# Side-chain recognition between a minibinder and an intracellular sulfur oxidation protein

The target is an intracellular sulfur oxidation protein, or one domain of it.

Target sequence: MSTLLLITSAPTSIHAWHALGLAQALKSKNEDFRVFFYQDGVQVANDFQWVPDDQRNLTHEWQKLSIRLPVCVSAALARGITDAENASRHQLSHHNLANNFELVGLGELADAVQSASRLLQF

Starting sequence of the 70-residue helical minibinder: NRVFSEEEASYLEAIFERLLSKLEKKYPKSSPRIARFLRQRFRSARSNGELTQDVVQNLFQEALSAIATQ

Modelled complex:
């Protein structure tokens, strides 16, 4: 029995923070779950996103969980988020994927959906 | 907004079919009409040279939302 958390909302949305809260609770209870960042949810993986020092940083909160953080590669690239490999392939001057996030294809999303007993969208 | 190549479209269609299969297995009484409609929209967009990233993203999202429990 496993839960897939599909995160489609940007870090400015309360729904993205709800997804983090549920992931933290599921991990604390040692429940079987996975996450997948899709559409605007991929914006959480932008390492250049600035947050004031006195506010919580959603990217850092996800990094603290020490879980796989798969991000749809096409959605990320379309939104200006890339790793070193894709930056080199597309002749981009910089790369900005935050640590521990992974750019993956939609095949991994389909695998996760097929193996999950429930899918929750944020 | 570029149109996917035939190789890319074939790959994306195979993945989309996996999502539609999950939808039909999860909701066998209520989903077959919706799954058939989404399949036809994907194939129509592909055959008309209109399969762009925005179109794929929207179709995938519709399938995923139909699978989601909440």
């Amino acid at each position: 029995m496993s839960t897939l958390l599909l995160i489609t909302s940007a870090p400015t949305s309360i729904h993205a923070w709800h997804a983090l809260g549920l992931a933290q609770a599921l991990k604390s209870k040692n429940e079987d779950f996975r996450v997948f960042f899709y559409q605007d949810g991929v914006q959480v993986a932008n390492d250049f996103q600035w947050v004031p020092d006195d506010q919580r940083n959603l990217t850092h909160e996800w990094q603290k969980l020490s879980i796989r953080l798969p991000v749809c590669v096409s959605a990320a690239l379309a939104r200006g988020i890339t790793d070193a490999e894709n930056a080199s392939r597309h002749q981009l001057s910089h790369h900005n994927l935050a640590n521990n996030f992974e750019l993956v294809g939609l095949g991994e999303l389909a695998d996760a959906v097929q193996s999950a007993s429930r899918l929750l969208q944020f | 907004n570029r149109v996917f190549s035939e190789e890319e479209a074939s790959y994306l269609e195979a993945i989309f079919e996996r999502l539609l299969s999950k939808l039909e297995k999860k909701y066998p009484k209520s989903s077959p009409r919706i799954a058939r409609f989404l399949r036809q929209r994907f194939r129509s967009a592909r055959s008309n040279g209109e399969l762009t990233q925005d179109v794929v993203q929207n179709l995938f999202q519709e399938a995923l939302s139909a699978i989601a429990t909440q």

The target's site comprises a helix bearing Leu106, Ala110, Asp111 and Val113, a strand running from Arg118 to Gln121, and a patch around Tyr38, Gln39 and Arg79. The binder faces it with helices 1 and 3 and its C-terminal tail.

No binder here has been made or tested; structures and outcomes alike are computed. Each trial mutates the parent, the best binder so far.

## 1. Tyr11→Thr + Ala68→Ile

Tyr11, in helix 1, grazes target Gly107, while Ala68, in the tail, rests on target Leu119. Modelling the pair suggests far poorer binding. No reliable pose emerges, so neither mutation can be singled out.

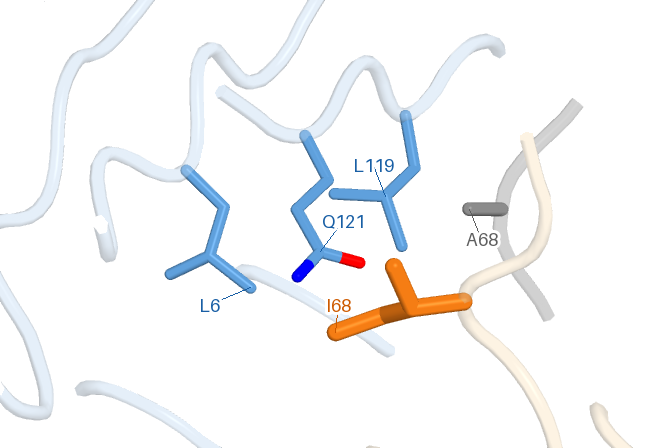
Ala68→Ile beside target Leu6, Leu119 and Gln121, with the old side chain gray, the new one orange and target residues blue. In every panel, a dashed line is a polar contact in that particular model; the discussion ignores those that don't recur across predictions.

## 2. Lys22→Tyr

Lys22, in helix 1, hydrogen-bonds to the target backbone at Val113, Gln114 and Ala116. The tyrosine form is predicted to perform far worse than the parent and cannot be placed with confidence. A rigid ring probably cannot replace a flexible amine among the carbonyls at a helix end.

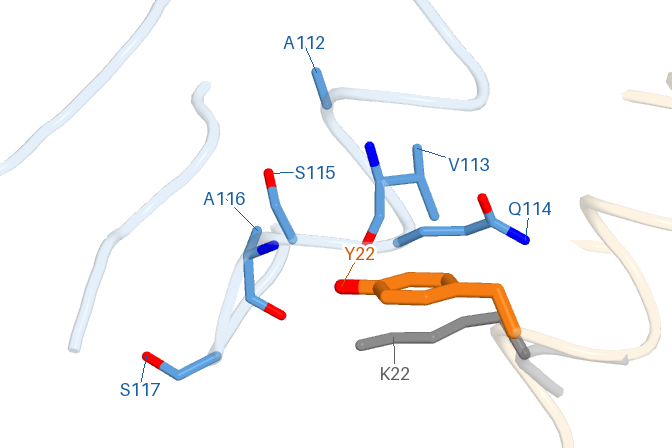
Lys22→Tyr, laid onto the parent's pose, near target Val113, Gln114 and Ala116.

## 3. Phe37→Glu + Thr69→Asp

Phe37, in helix 2, makes no lasting target contact; Thr69, in the tail, hydrogen-bonds to the backbone of target Leu119. Predicted binding improves, and this variant becomes the parent. Asp69 keeps those bonds and lies against target Arg118, whose positive charge may suit it. Glu37 stays off the interface but could contribute indirectly.

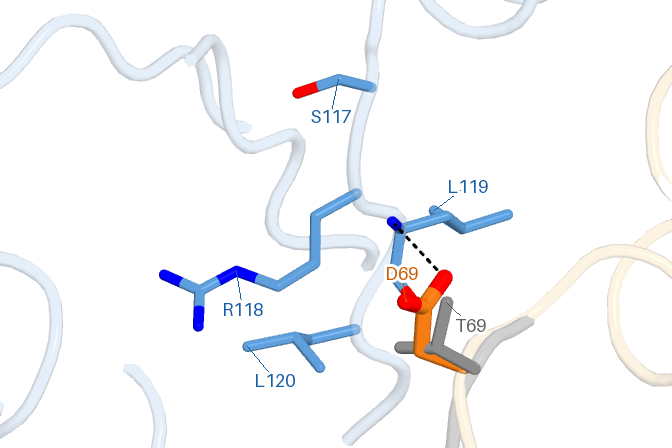
Thr69→Asp beside target Arg118 and Leu119.

## 4. Tyr11→Phe

This mutation removes only the hydroxyl from a residue that brushes target Gly107. In the model, it leaves the binder far worse at binding, without a dependable pose. The hydroxyl appears to matter, although so light a contact does not explain why.

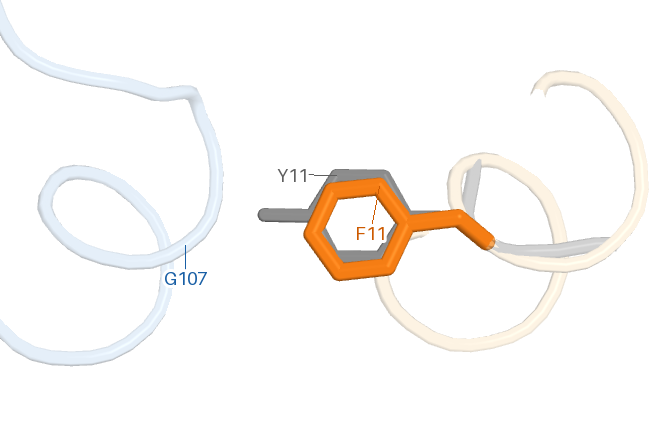
Tyr11→Phe, laid onto the parent's pose, near target Gly107.

## 5. Gln57→Glu + Asp69→Ser

Gln57, in helix 3, skims target Tyr38, Gln39 and Arg79; Asp69 holds target Arg118 and Leu119. The pair makes little computed difference, and the parent stays. Glu57 settles against Tyr38 and Gln39 and forms a salt bridge with Arg79, while Ser69 releases the strand. A gain and a loss may be cancelling.

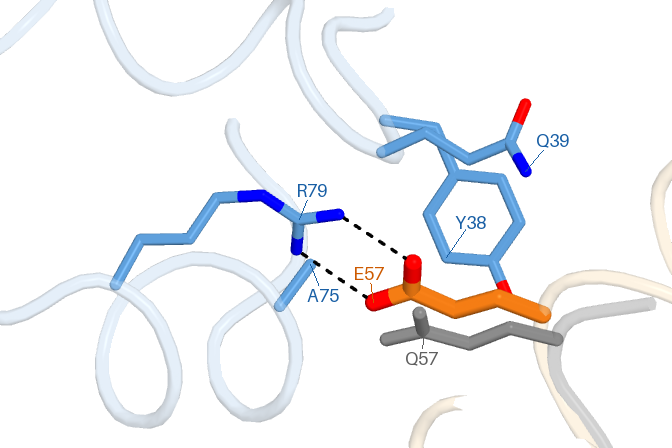
Gln57→Glu among target Tyr38, Gln39, Ala75 and Arg79.

## 6. Gln57→Glu

The loosely engaged Gln57 now changes alone, with Asp69 retained. The mutation helps predicted binding and is carried forward. Glu57 again meets target Tyr38, Gln39 and Arg79, and charge pairing with the arginine is the likely benefit. Comparison with trial 5 implies that Ser69 offsets it there.

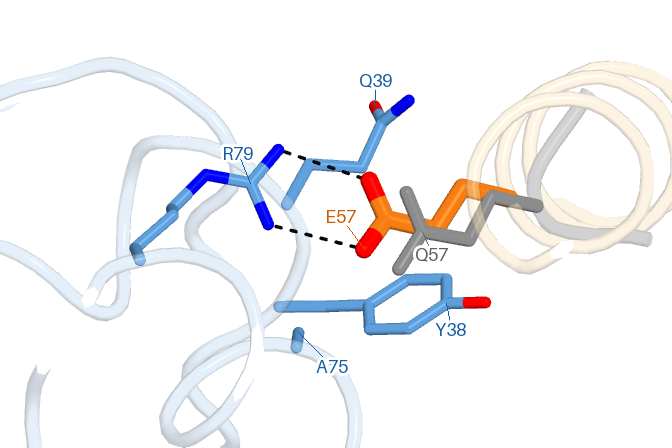
Gln57→Glu with target Tyr38, Gln39, Ala75 and Arg79.

## 7. Arg18→His + Phe60→Ile

Arg18, in helix 1, forms a salt bridge with target Asp111 and contacts Ala110 and Gln114; Phe60, in helix 3, lies against target Tyr38 and Leu106. Modelling suggests much poorer binding. Ile60 keeps both partners, whereas His18 hardly reaches the target. The lost salt bridge is a plausible cause, though the smaller side chain at 60 may share the blame.

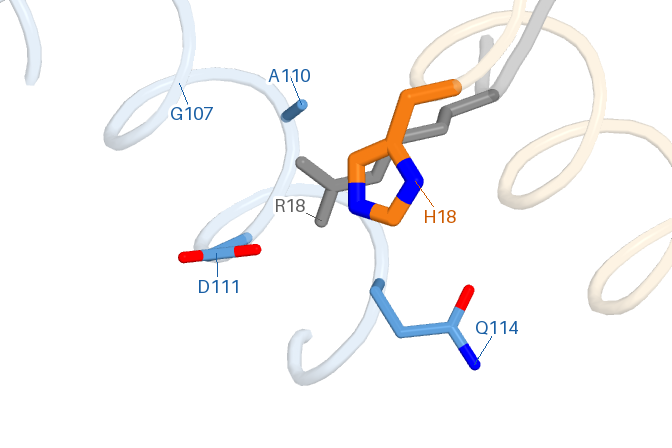
Arg18→His opposite target Ala110, Asp111 and Gln114.

## 8. Glu57→Leu + Asp69→Gln

Both acids adjoin target arginines, Glu57 at Arg79 and Asp69 at Arg118. The new form is predicted to perform on a par with the parent and is not kept. Leu57 trades the salt bridge for packing against target Tyr38, Ser74, Ala75 and Leu106, while Gln69 disengages. Hydrophobic contact at 57 may compensate for both losses.

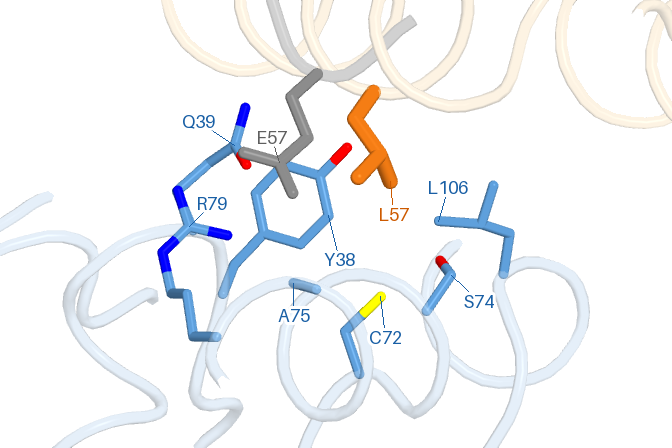
Glu57→Leu among target Tyr38, Ser74, Ala75, Arg79 and Leu106.

## 9. Gln53→Leu + Phe60→Tyr

In helix 3, Gln53 touches target Ser74 and Ala78, and Phe60 touches target Tyr38 and Leu106. Computed binding is essentially unaffected, so the parent stands. Leu53 retains only Ala78, and Tyr60 keeps both neighbours, suggesting room for a hydroxyl on the ring.

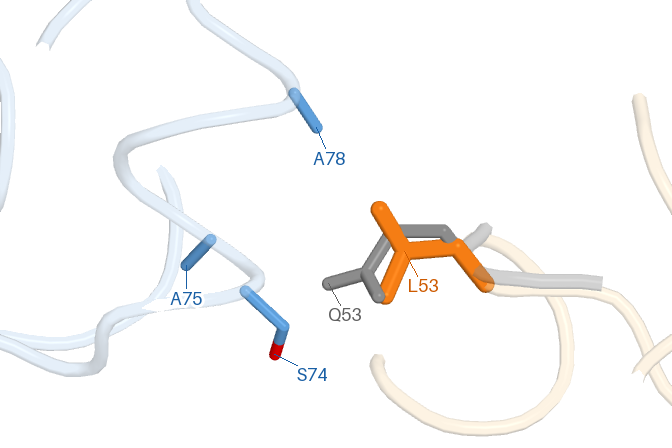
Gln53→Leu near target Ser74, Ala75 and Ala78.

## 10. Asn58→Thr + Ala68→Tyr

Asn58, in helix 3, grazes target Gln39; Ala68 sits on target Leu119. In the model, the pair leaves the binder much worse at binding. Tyr68 spreads over target Val113, Arg118 and Leu119, but Thr58 disengages and binder Arg18, Phe60 and Gln61 lose contacts. Bulk at 68 may displace the binder, which would fit trial 1, though neither trial isolates it.

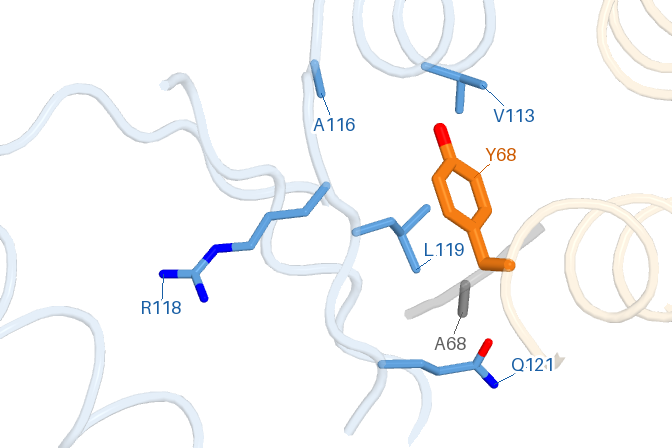
Ala68→Tyr beside target Val113, Arg118 and Leu119.

## 11. Glu6→Asp

Glu6, early in helix 1, has no stable partner on the target. Shortening it has no clear consequence for predicted binding, and the parent is retained. Asp6 keeps the charge and likewise stays off the interface, which probably explains the tolerance.

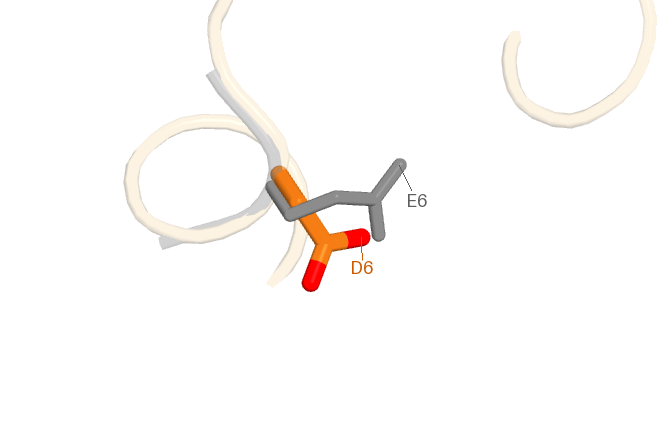
Glu6→Asp, with no target residue close enough to draw.

## 12. Leu19→Val + Gln53→Thr

Leu19, in helix 1, covers target Ala110 and Val113; Gln53 meets target Ser74 and Ala78. The pair is roughly neutral for modelled binding and is not adopted. Val19 reaches only Ala110, and Thr53 skims its partners. New hydrogen bonds from binder Arg18 and Lys22 may offset the thinner packing.

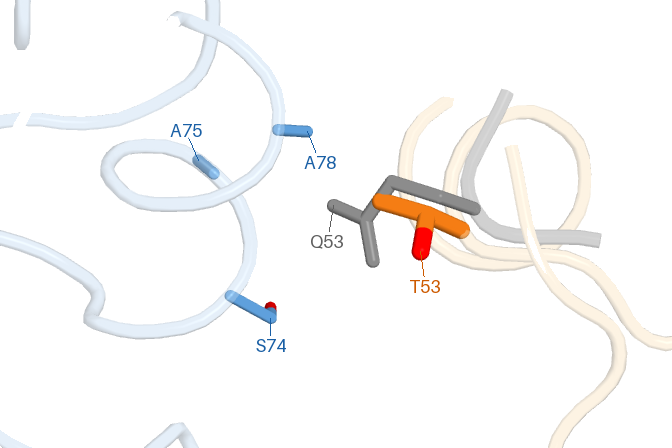
Gln53→Thr near target Ser74, Ala75 and Ala78.

## 13. Ile67→Val

Ile67, at the end of helix 3, nestles against target Val113 and Leu119. Modelling suggests far poorer binding. Val67, one carbon smaller, only brushes Leu119, and binder Asp69 loses a hydrogen bond to that residue's backbone. Isoleucine's reach probably both fills a hydrophobic gap and steadies the tail.

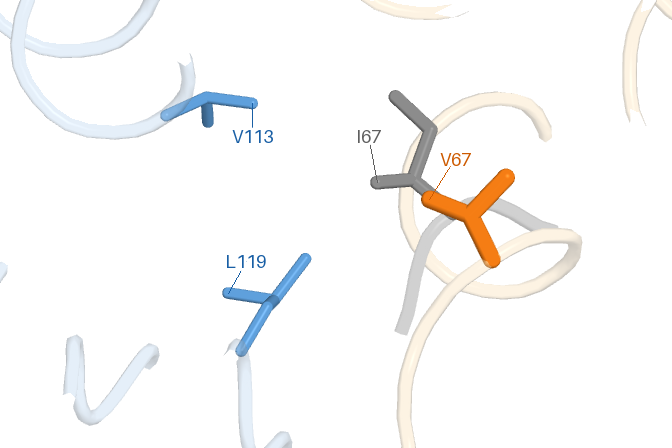
Ile67→Val beside target Val113 and Leu119.

## 14. Ser31→Gly + Gln61→Ile

Ser31, in helix 2, lies off the interface; Gln61, in helix 3, touches target Thr8 and Gln39 and hydrogen-bonds to Gln121. This form is predicted to outperform the parent and replaces it. Ile61 gives up the hydrogen bond but adds contact with target Tyr38. Nonpolar packing against that ring may explain the gain, although an indirect effect of Gly31 cannot be excluded.

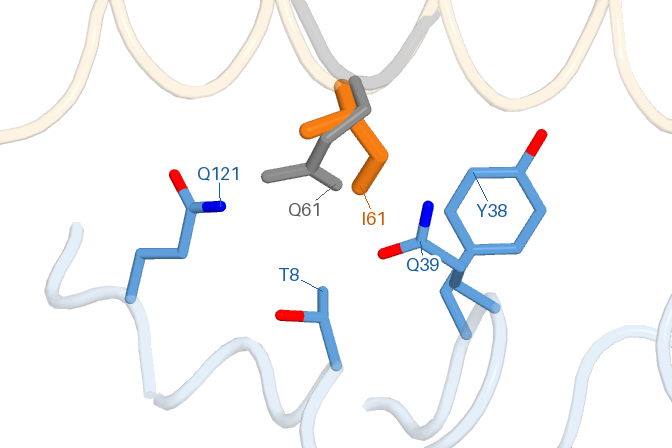
Gln61→Ile among target Thr8, Tyr38, Gln39 and Gln121.

## 15. Lys22→Gly + Leu64→Tyr

In this parent, Lys22 only skims target Val113, Gln114 and Ala116, and Leu64, in helix 3, rests on target Leu6. Predicted binding suffers badly. Tyr64 adds target Tyr38, Leu109 and Val113 to its contacts, but Gly22 disengages and binder Arg18 leaves target Ala110. The ring may crowd the interface, glycine may loosen helix 1, or both.

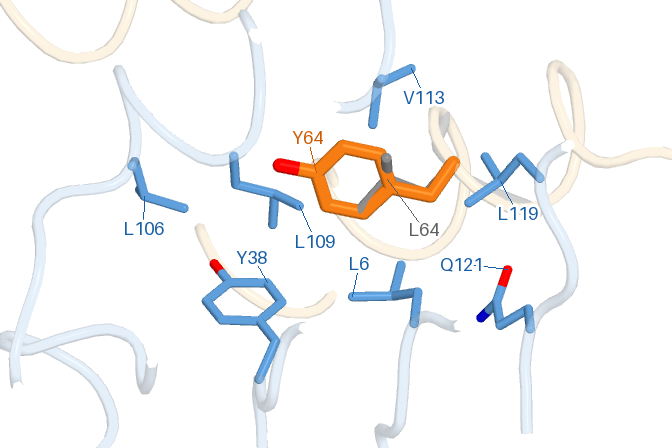
Leu64→Tyr among target Leu6, Tyr38, Leu109 and Val113.

## 16. Leu12→Pro + Ile61→Met

Leu12, in helix 1, grazes target Leu106; Ile61 contacts target Thr8, Tyr38 and Gln39. In the model, the pair leaves the binder worse at binding. Met61 also reaches target Leu6 and Gln121, but binder Ile67 and Asp69 lose contacts with the target strand. Pro12 still grazes Leu106 yet may distort its helix, so methionine cannot be judged separately.

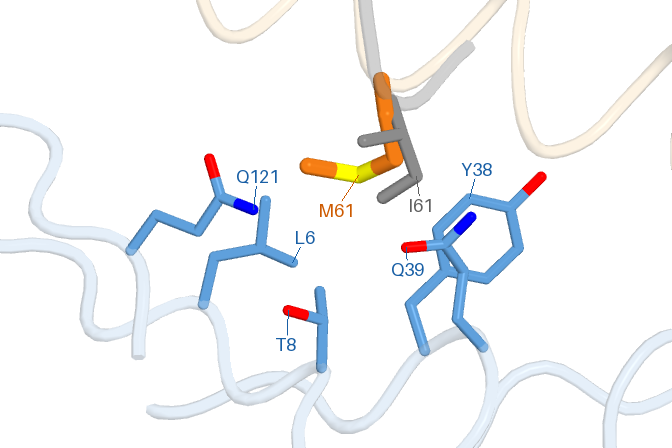
Ile61→Met among target Leu6, Thr8, Tyr38, Gln39 and Gln121.

## The resulting design

The best design comes from trial 14 and is predicted to bind far better than the start. It carries Ser31→Gly + Phe37→Glu + Gln57→Glu + Gln61→Ile + Thr69→Asp.

Final sequence: NRVFSEEEASYLEAIFERLLSKLEKKYPKSGPRIARELRQRFRSARSNGELTQDVVENLFIEALSAIADQ

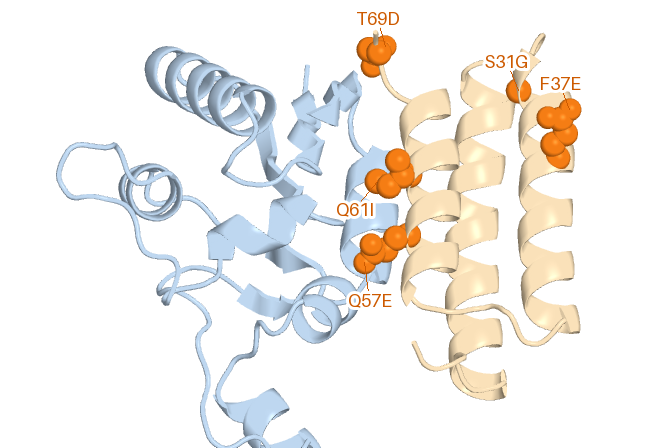
The final complex, with the target pale blue, the binder pale orange and side chains that differ from the start as orange spheres.

## What this target wants from a binder

The predictions favor a closely fitted hydrophobic core bordered by complementary charges. Binder Ile15, Leu19, Phe60, Ile61, Leu64, Ile67 and Ala68 supply the core, with isoleucine strongly preferred over valine at 67. Around it, binder Arg18 pairs with target Asp111, Glu57 pairs with target Arg79, and Asp69 adjoins target Arg118 while bonding to the Leu119 backbone. Tyrosine is favored at binder position 11 despite its slight contact, whereas positions 6 and 53 appear tolerant.

On the binder, the predictions argue against replacing Lys22 with tyrosine or Asp69 with a neutral residue. Less certainly, because the evidence comes from paired mutations, they disfavor histidine at 18, added bulk at 64 or 68, and glycine or proline within helix 1. A side chain that touches more of the target need not improve predicted binding if its neighbours lose their hold.